The surface covered by this nanobody lay mainly on the β-strands of its target, a PilZ domain-containing protein from Desulfobulbus, and extended to nearby loops and the edge of a helix. All structures were predictions, and every binding outcome was computed from them, not measured.

Target sequence: MDKRQYPRIKVRNMHIDVSDGIGACSGTVHDISRSGLCLFDLPARVGRKSASYTVVVSHGDRLFKFRVRPRWQTADRLYKRMGVEIADPPARWRDYVHALEPVARRNG

Starting nanobody sequence: QVQLQESGGGLVQPGGSLRLSCAASGSISNFLWMGWYRQAPGKQRELVAAIFNQGSTNYADSVKGRFTISRDNAKNTVYLQMNSLKPEDTAVYYCTAIQSDGTGGYWGQGTQVTVSS

Modelled complex:
């Protein structure tokens, strides 16, 4: 595989629970790649207290667990956006995202 | 292999209460995270309540103060106490879990909760 960044795929109805070891919160997933996620609707406090977080992602009947590191974040009046890198993407996650890449999106 | 079995659903009048249970069986290690989701016909599946193994909890805004998630470690069981039920709580409720070693993505078959006068 080329070492270039993986494609980003916009998703709908994908949810995330984030734990910093002290508390937990929920958000939505805007887009995904084999190595990362872009998260919306998070409380402003997320991403400030720890170098990494444990997350659980759900989409339909699929659940994925991994650790993530914040890469960037912005906030506005209503919500926080955050880009995260997946530290060690599980094979199930990589396969799931790969199945959604270019072929499924080219006709849409 | 882990199986999740929900119970406690049913028909109840507005203002009533139900207690859902989710028992885990099979090759079980300690839970990292367990949650209750619900889905009404034609709607997205939504988080209702979740609990992490360290005890922290998360609730949907629509159920805060009315619903309580708890767990019984000895029985590998999670409970959802639902009080002050409203018609908008009508849905199929699903239990789901991730184990502490990262294995998971388990879902129960769901239990129907119907709140109607």
């Amino acid at each position: 595989m080329d070492k270039r960044q993986y494609p980003r795929i916009k998703v709908r109805n994908m949810h995330i629970d984030v734990s910093d070891g002290i508390g937990a919160c929920s958000g939505t997933v805007h887009d995904i790649s084999r190595s990362g996620l872009c998260l919306f609707d998070l409380p402003a406090r997320v991403g400030r207290k720890s170098a990494s977080y444990t997350v659980v992602v759900s989409h339909g009947d699929r659940l994925f667990k991994f650790r993530v590191r914040p890469r960037w974040q912005t906030a506005d009046r209503l919500y926080k956006r955050m880009g995260v890198e997946i530290a060690d993407p599980p094979a199930r996650w990589r396969d799931y995202v790969h199945a959604l890449e270019p072929v499924a999106r080219r006709n849409g | 292999q882990v199986q999740l079995q929900e119970s406690g659903g049913g028909l109840v009048q507005p203002g009533g209460s139900l207690r859902l249970s989710c028992a885990a069986s099979g090759s079980i290690s300690n839970f990292l995270w367990m949650g209750w989701y619900r889905q009404a016909p034609g709607k997205q599946r939504e988080l209702v309540a979740a609990i992490f193994n360290q005890g922290s909890t998360n609730y949907a805004d629509s159920v805060k103060g009315r619903f309580t998630i708890s767990r019984d470690n000895a029985k590998n069981t999670v409970y959802l106490q639902m009080n002050s039920l409203k018609p908008e709580d009508t849905a199929v409720y699903y239990c789901t879990a991730i184990q502490s070693d990262g294995t998971g993505g388990y879902w129960g078959q769901g239990t129907q909760v119907t709140v109607s006068s």

Residues were numbered sequentially along each chain, without an antibody numbering scheme. Swaps were always in the binder, and each step was compared with the parent, the best design up to then. The starting design could not be placed confidently on the target.

According to the prediction, L32R/S100A/G102A made the binder worse at holding the target. It added a charge to CDR1 and two alanines to CDR3, but neither design had a reliable pose to explain the decline.

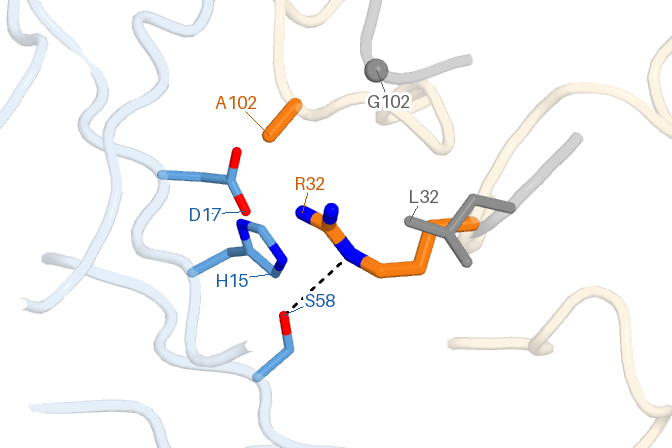
L32R and G102A near target His15, Asp17 and Ser58, with old side chains gray, new ones orange and target residues blue throughout the close-ups. In every panel, a dashed line is a polar contact in that particular model; the discussion ignores those that don't recur across predictions.

The complex bearing L32M/I98M/S100A was likely looser than the parent's. Flexible methionines replaced branched side chains in CDR1 and CDR3, and the pose stayed too uncertain to interpret.

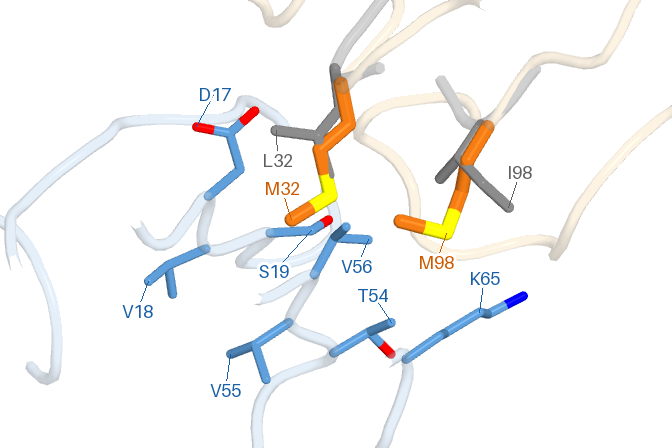
I98M and L32M near target Asp17, Ser19, Thr54, Val56 and Lys65.

Predicted affinity after T103D stood about level with the parent's. This added charge in CDR3 left the binder's placement unresolved, and the starting design remained the parent.

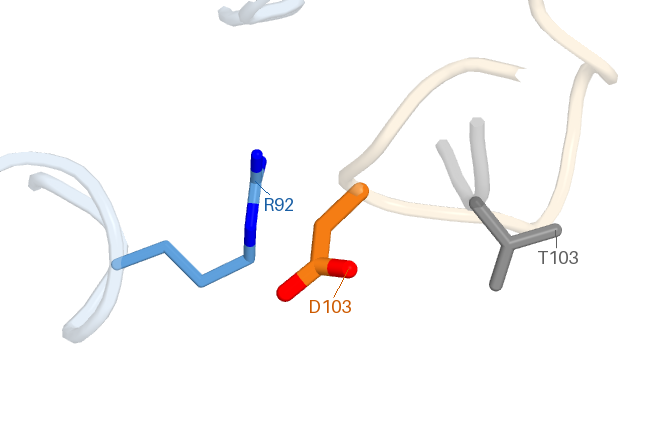
T103D near target Arg92.

In the next step, L32F/S100E was predicted to improve the binder's hold, and it became the parent. A confident pose emerged, with binder Phe32 against target Thr54, Val56 and Lys65, and binder Glu100 forming a backbone hydrogen bond with that lysine. A broad ring plausibly suited the carbon-rich parts of those side chains, although neither swap was tested alone.

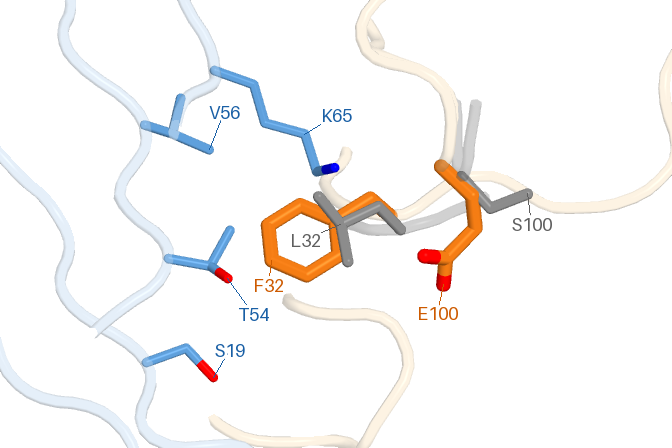
L32F and S100E with target Ser19, Thr54, Val56 and Lys65.

The complex bearing G102Y/G105P was likely much looser than the parent's. Binder Gly102 had grazed target Lys65 and Arg92, and binder Gly105 target Leu63. The variant had no reliable pose, perhaps because CDR3 could not accommodate the added bulk and rigidity.

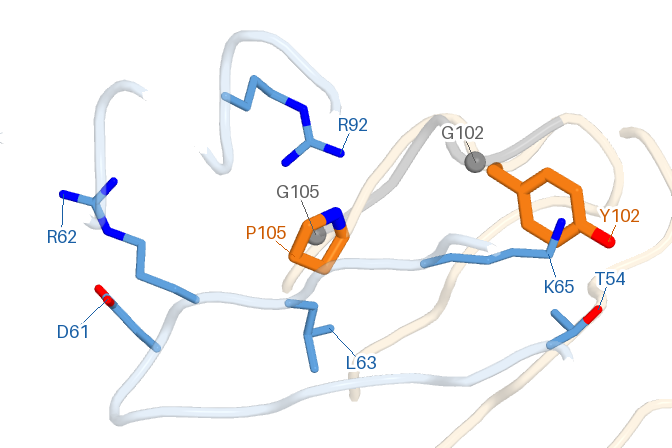
G102Y and G105P near target Leu63, Lys65 and Arg92.

Computed affinity after E100Q/G105P fell below the parent's. Binder Glu100 had formed the backbone bond with target Lys65, but the pose now became uncertain. Proline at 105 was common to this step and the previous one, making it a suspect, though the lost charge could also have mattered.

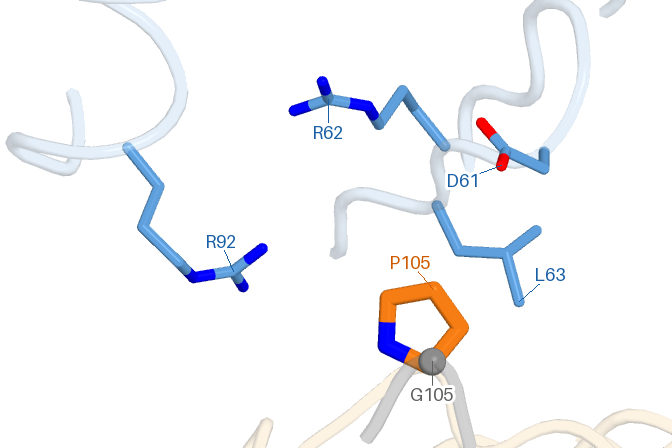
G105P near target Asp61, Arg62, Leu63 and Arg92.

By prediction, N58T/I98D left the binder far worse at holding the target. Binder Asn58 had hydrogen-bonded to target Asp17, and binder Ile98 had rested on target Val56, Phe64 and Lys65. No dependable pose remained; a carboxylate on that largely nonpolar patch was one plausible cause.

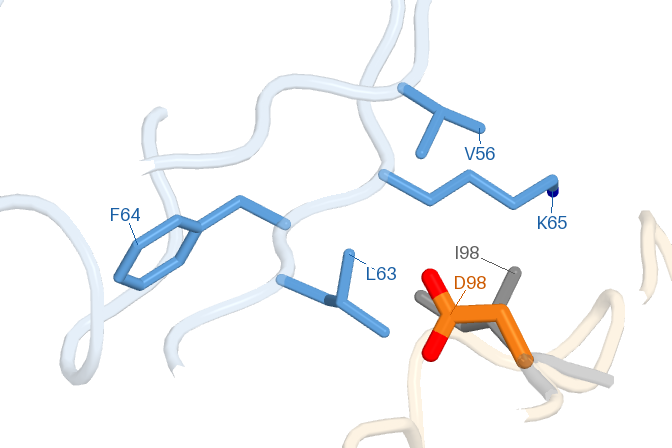
I98D near target Val56, Leu63, Phe64 and Lys65.

With Q54D, the modelled complex was much tighter, and this variant became the parent. Binder Asp54 kept the glutamine's hydrogen bond to target Ser19, while its neighbours gained contacts: binder Phe52 with target Val18, and binder Ser56 with target Gly23 and, through a hydrogen bond, Ser19. A strong acceptor on a shorter side chain may have seated CDR2 more snugly.

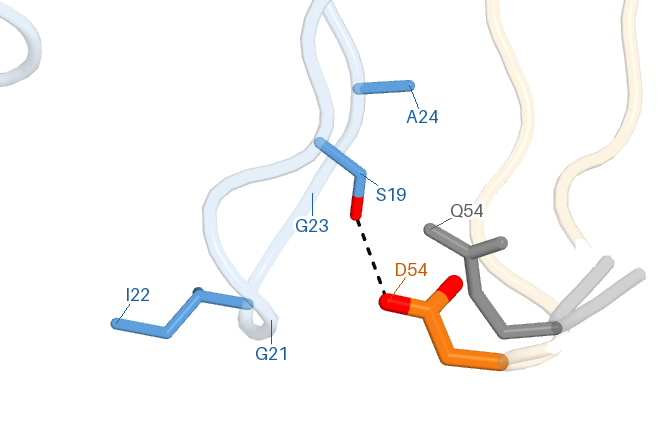
Q54D with target Ser19, Gly21, Ile22, Gly23 and Ala24.

Predicted affinity after F32Y/F52L stood far below the parent's. Binder Phe32 had covered its patch around target Val56, and binder Phe52 had spanned target Asp17, Val18, Ser19 and Ala24. Adding a hydroxyl to one ring while replacing the other left no trustworthy pose, and the two effects could not be separated.

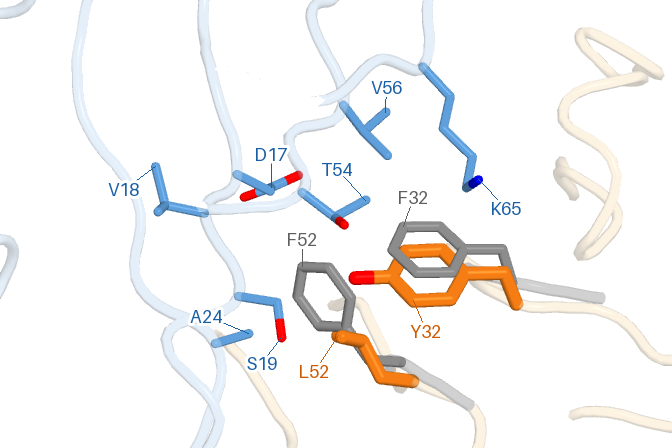
F32Y and F52L near target Asp17, Ser19, Ala24, Thr54, Val56 and Lys65.

According to the prediction, N58S/G105E weakened the binder's hold. Binder Ser58 still hydrogen-bonded to target Ser26 but lost the asparagine's packing on target Ala24 and Cys25. Binder Glu105 gained salt bridges to target Arg62 and Arg92, plus a bond to the target Leu63 backbone. Exposed salt bridges often contribute little, and these may not have offset the lost packing or the glycine's flexibility.

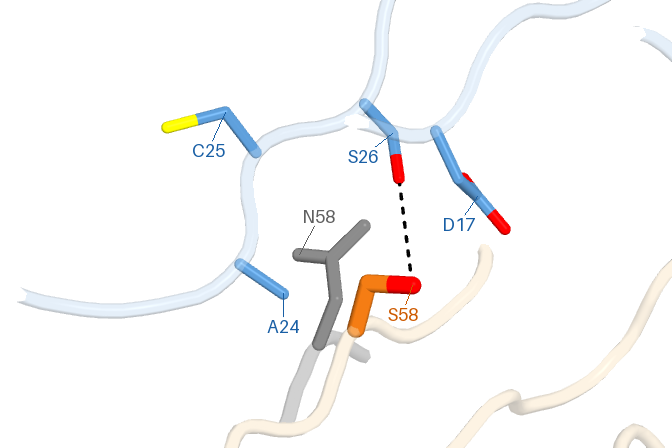
N58S with target Asp17, Ala24, Cys25 and Ser26.

The complex bearing F32E/D54L was likely looser than the parent's. Binder Glu32 reached target Thr54 and Lys65 but missed Val56, which binder Phe52 now touched. Binder Leu54 lay against target Gly21 and could not hydrogen-bond to target Ser19. Both swaps arguably mismatched their surroundings, one bringing charge to a nonpolar patch and the other removing a polar partner.

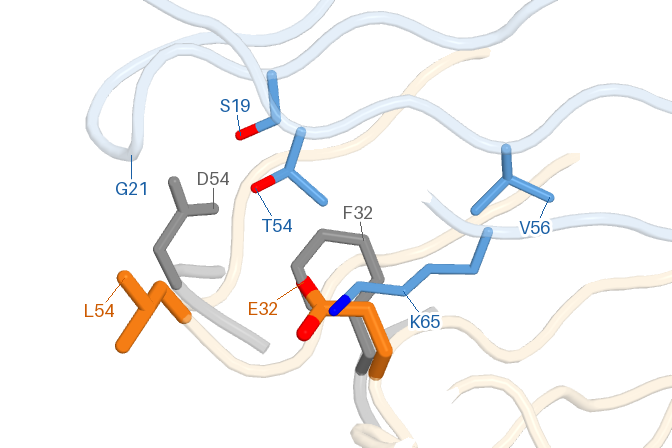
F32E and D54L with target Ser19, Gly21, Thr54, Val56 and Lys65.

Computed affinity after A50I/D54G/S56I dropped far below the parent's. Binder Ile50 pressed on target Asp17, which alanine had only grazed, and binder Ile56 lay on target Ile22 and Gly23. However, neither binder Gly54 nor Ile56 bonded to target Ser19. Binder Trp33 also lost its hydrogen bond to target Asp17, and binder Phe52 left target Asp17 and Val18. Added hydrophobic contact seemed a poor substitute for this network.

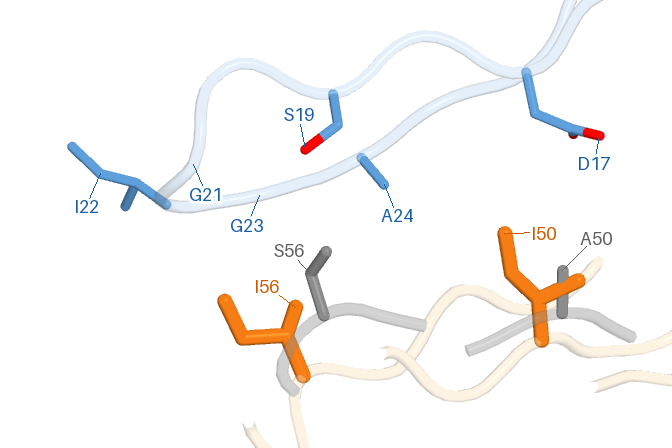
S56I and A50I with target Asp17, Ser19, Ile22, Gly23 and Ala24.

The prediction for F32Y/F52Y/N58Y was a much poorer hold on the target. Binder Phe32, Phe52 and Asn58 had all packed against the target's strands, and with tyrosines the binder could not be placed reliably. Extra hydroxyls or bulk may have crowded these sites.

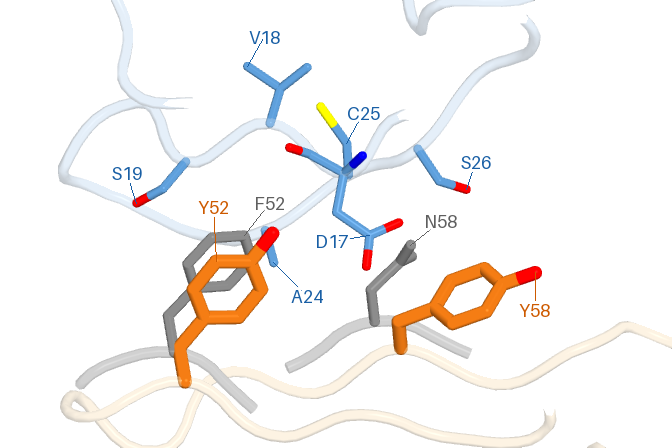
F52Y and N58Y near target Asp17, Ser19, Ala24, Cys25 and Ser26.

The complex bearing F52W/I98F was likely looser than the parent's. Binder Trp52 kept the phenylalanine's contacts, reached target Thr54 and hydrogen-bonded to target Asp17, while binder Phe98 covered the same residues as isoleucine. Binder framework residues Tyr37 and Arg45 gained contacts, but binder Trp33 left target Leu63, and binder Asp54 and Ser56 lost their bonds to target Ser19. The larger rings may have nudged CDR2 out of position.

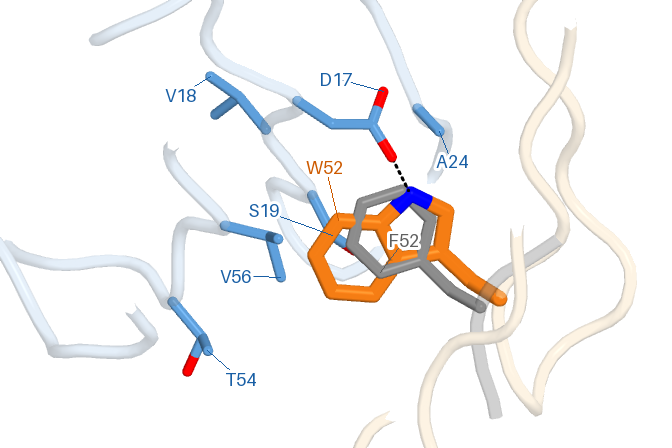
F52W with target Asp17, Val18, Ser19, Ala24, Thr54 and Val56.

Predicted affinity after F32M/T57R stood far below the parent's. Binder Met32 retained target Val56 and Lys65 but lost Thr54, and binder Arg57, like the threonine, only brushed target Ala24. These modest changes did not fully explain so large a drop.

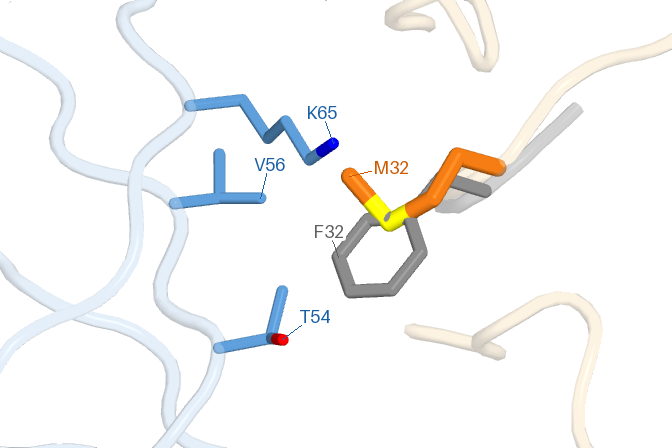
F32M with target Thr54, Val56 and Lys65.

According to the prediction, F32L/S56M made the binder much worse at holding the target. Binder Leu32 missed target Val56, and binder Met56 stayed on target Gly23 without the serine's bond to target Ser19. Reduced coverage and the missing hydroxyl may both have contributed.

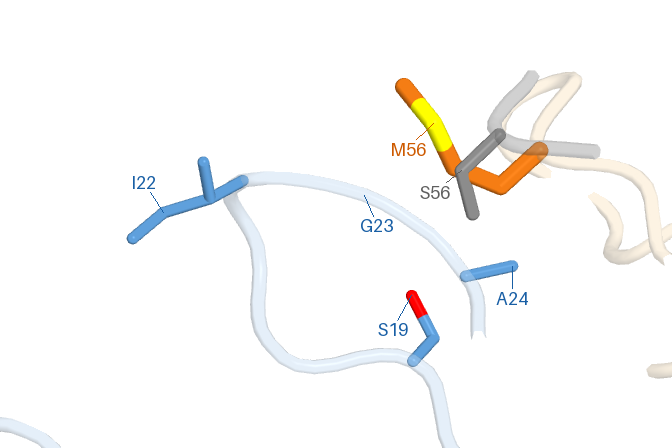
S56M with target Ser19, Ile22, Gly23 and Ala24.

The complex bearing S56Y/T57M/G105M was likely far looser, and its pose shifted. Binder Tyr56 bonded to target Ser26 instead of Ser19, binder Met57 made no lasting contact, and binder Met105 lay on target Leu63 and Phe64. Binder Asp54 gained a bond to the target Ala24 backbone, but binder Phe52 left target Val18 and Ser19. Tyrosine was perhaps too large for the serine's place.

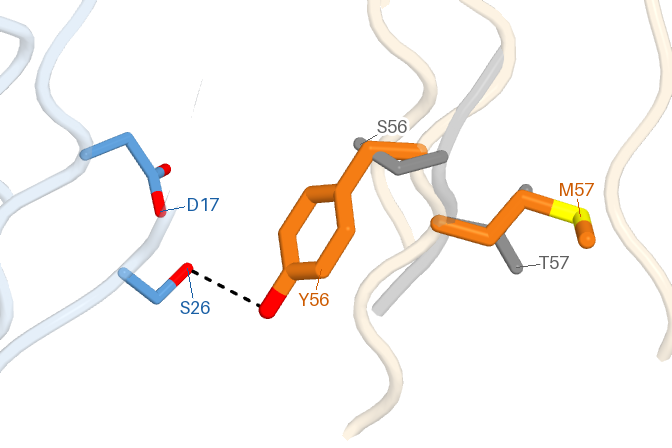
S56Y and T57M with target Asp17 and Ser26.

Computed affinity after M34T/T103D/G104A rose above the parent's, and these swaps were carried forward. None of the replaced residues had steadily touched the target, nor did binder Thr34. Binder Asp103 now packed on target Lys65 and Pro90 and formed a backbone hydrogen bond with target Arg92, which binder Ala104 brushed. Binder Gln99 and Gly102 gained backbone bonds with target Lys65, although binder Ile98 left target Leu63. CDR3 appeared better seated, but T103D alone had been about neutral in the starting design, and no single swap could be credited.

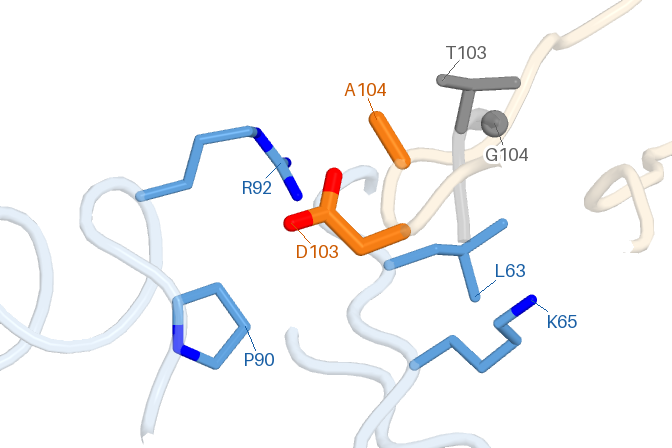
T103D and G104A with target Leu63, Lys65, Pro90 and Arg92.

By prediction, D54S greatly weakened the binder's hold. Binder Ser54 only grazed target Ser19, and binder Ser56 lost its hydrogen bond there too. This isolated swap suggested that being small and polar was not enough, and that aspartate's reach and carboxylate supported both bonds.

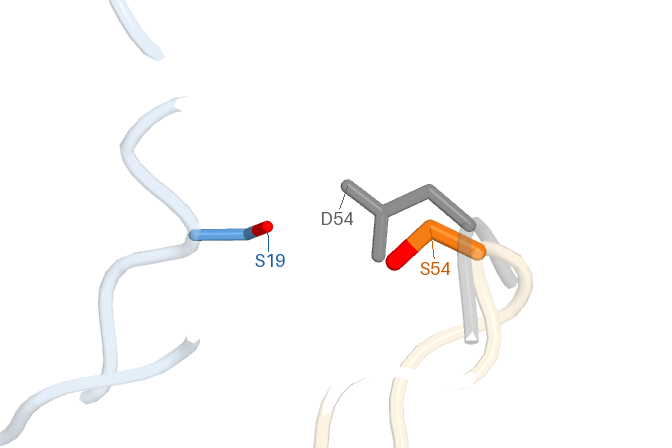
D54S with target Ser19.

The best design overall carried L32F/M34T/Q54D/S100E/T103D/G104A. It had a confidently modelled interface and was predicted to bind far better than the start.

Final nanobody sequence: QVQLQESGGGLVQPGGSLRLSCAASGSISNFFWTGWYRQAPGKQRELVAAIFNDGSTNYADSVKGRFTISRDNAKNTVYLQMNSLKPEDTAVYYCTAIQEDGDAGYWGQGTQVTVSS

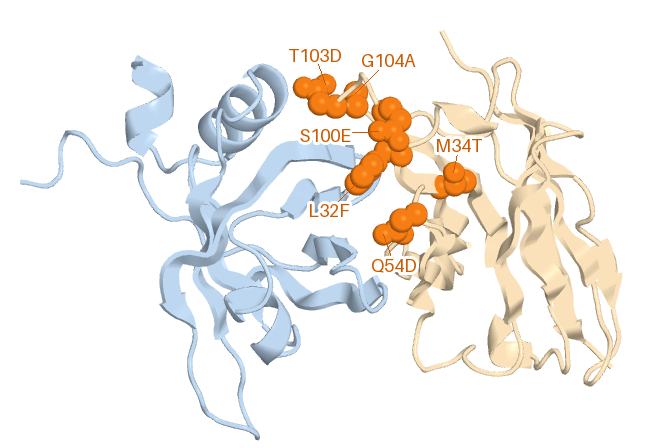
The whole final complex, with the target pale blue, the binder pale orange and side chains differing from the start as orange spheres.

The predictions favored a binder that paired close packing on the target's strands with well-placed hydrogen bonds. Around target Thr54, Val56 and Lys65, this meant phenylalanine at binder position 32, with hydrophobic Ile98 and Trp33 also covering the valine. Along target Asp17 to Ser26, it meant binder Phe52 for packing, Asp54 and Ser56 for bonds to target Ser19, and Asn58 for bonds to target Asp17 and Ser26. Aspartate at 54 had the most direct support, since most other positions were varied only in combination. CDR3 was favored when its residues 99, 100, 102 and 103 made backbone bonds with target Lys65 or Arg92, while the binder's framework contributed Tyr37 at target Ser58 and Trp107 at target Asp61 and Leu63.

The predictions disfavored variants with other residues at binder positions 32 and 52, bulk at 56, charge at 98 or a replacement for Gly105. Above all, they argued against trading the hydrogen bonds to target Ser19 for extra contact elsewhere.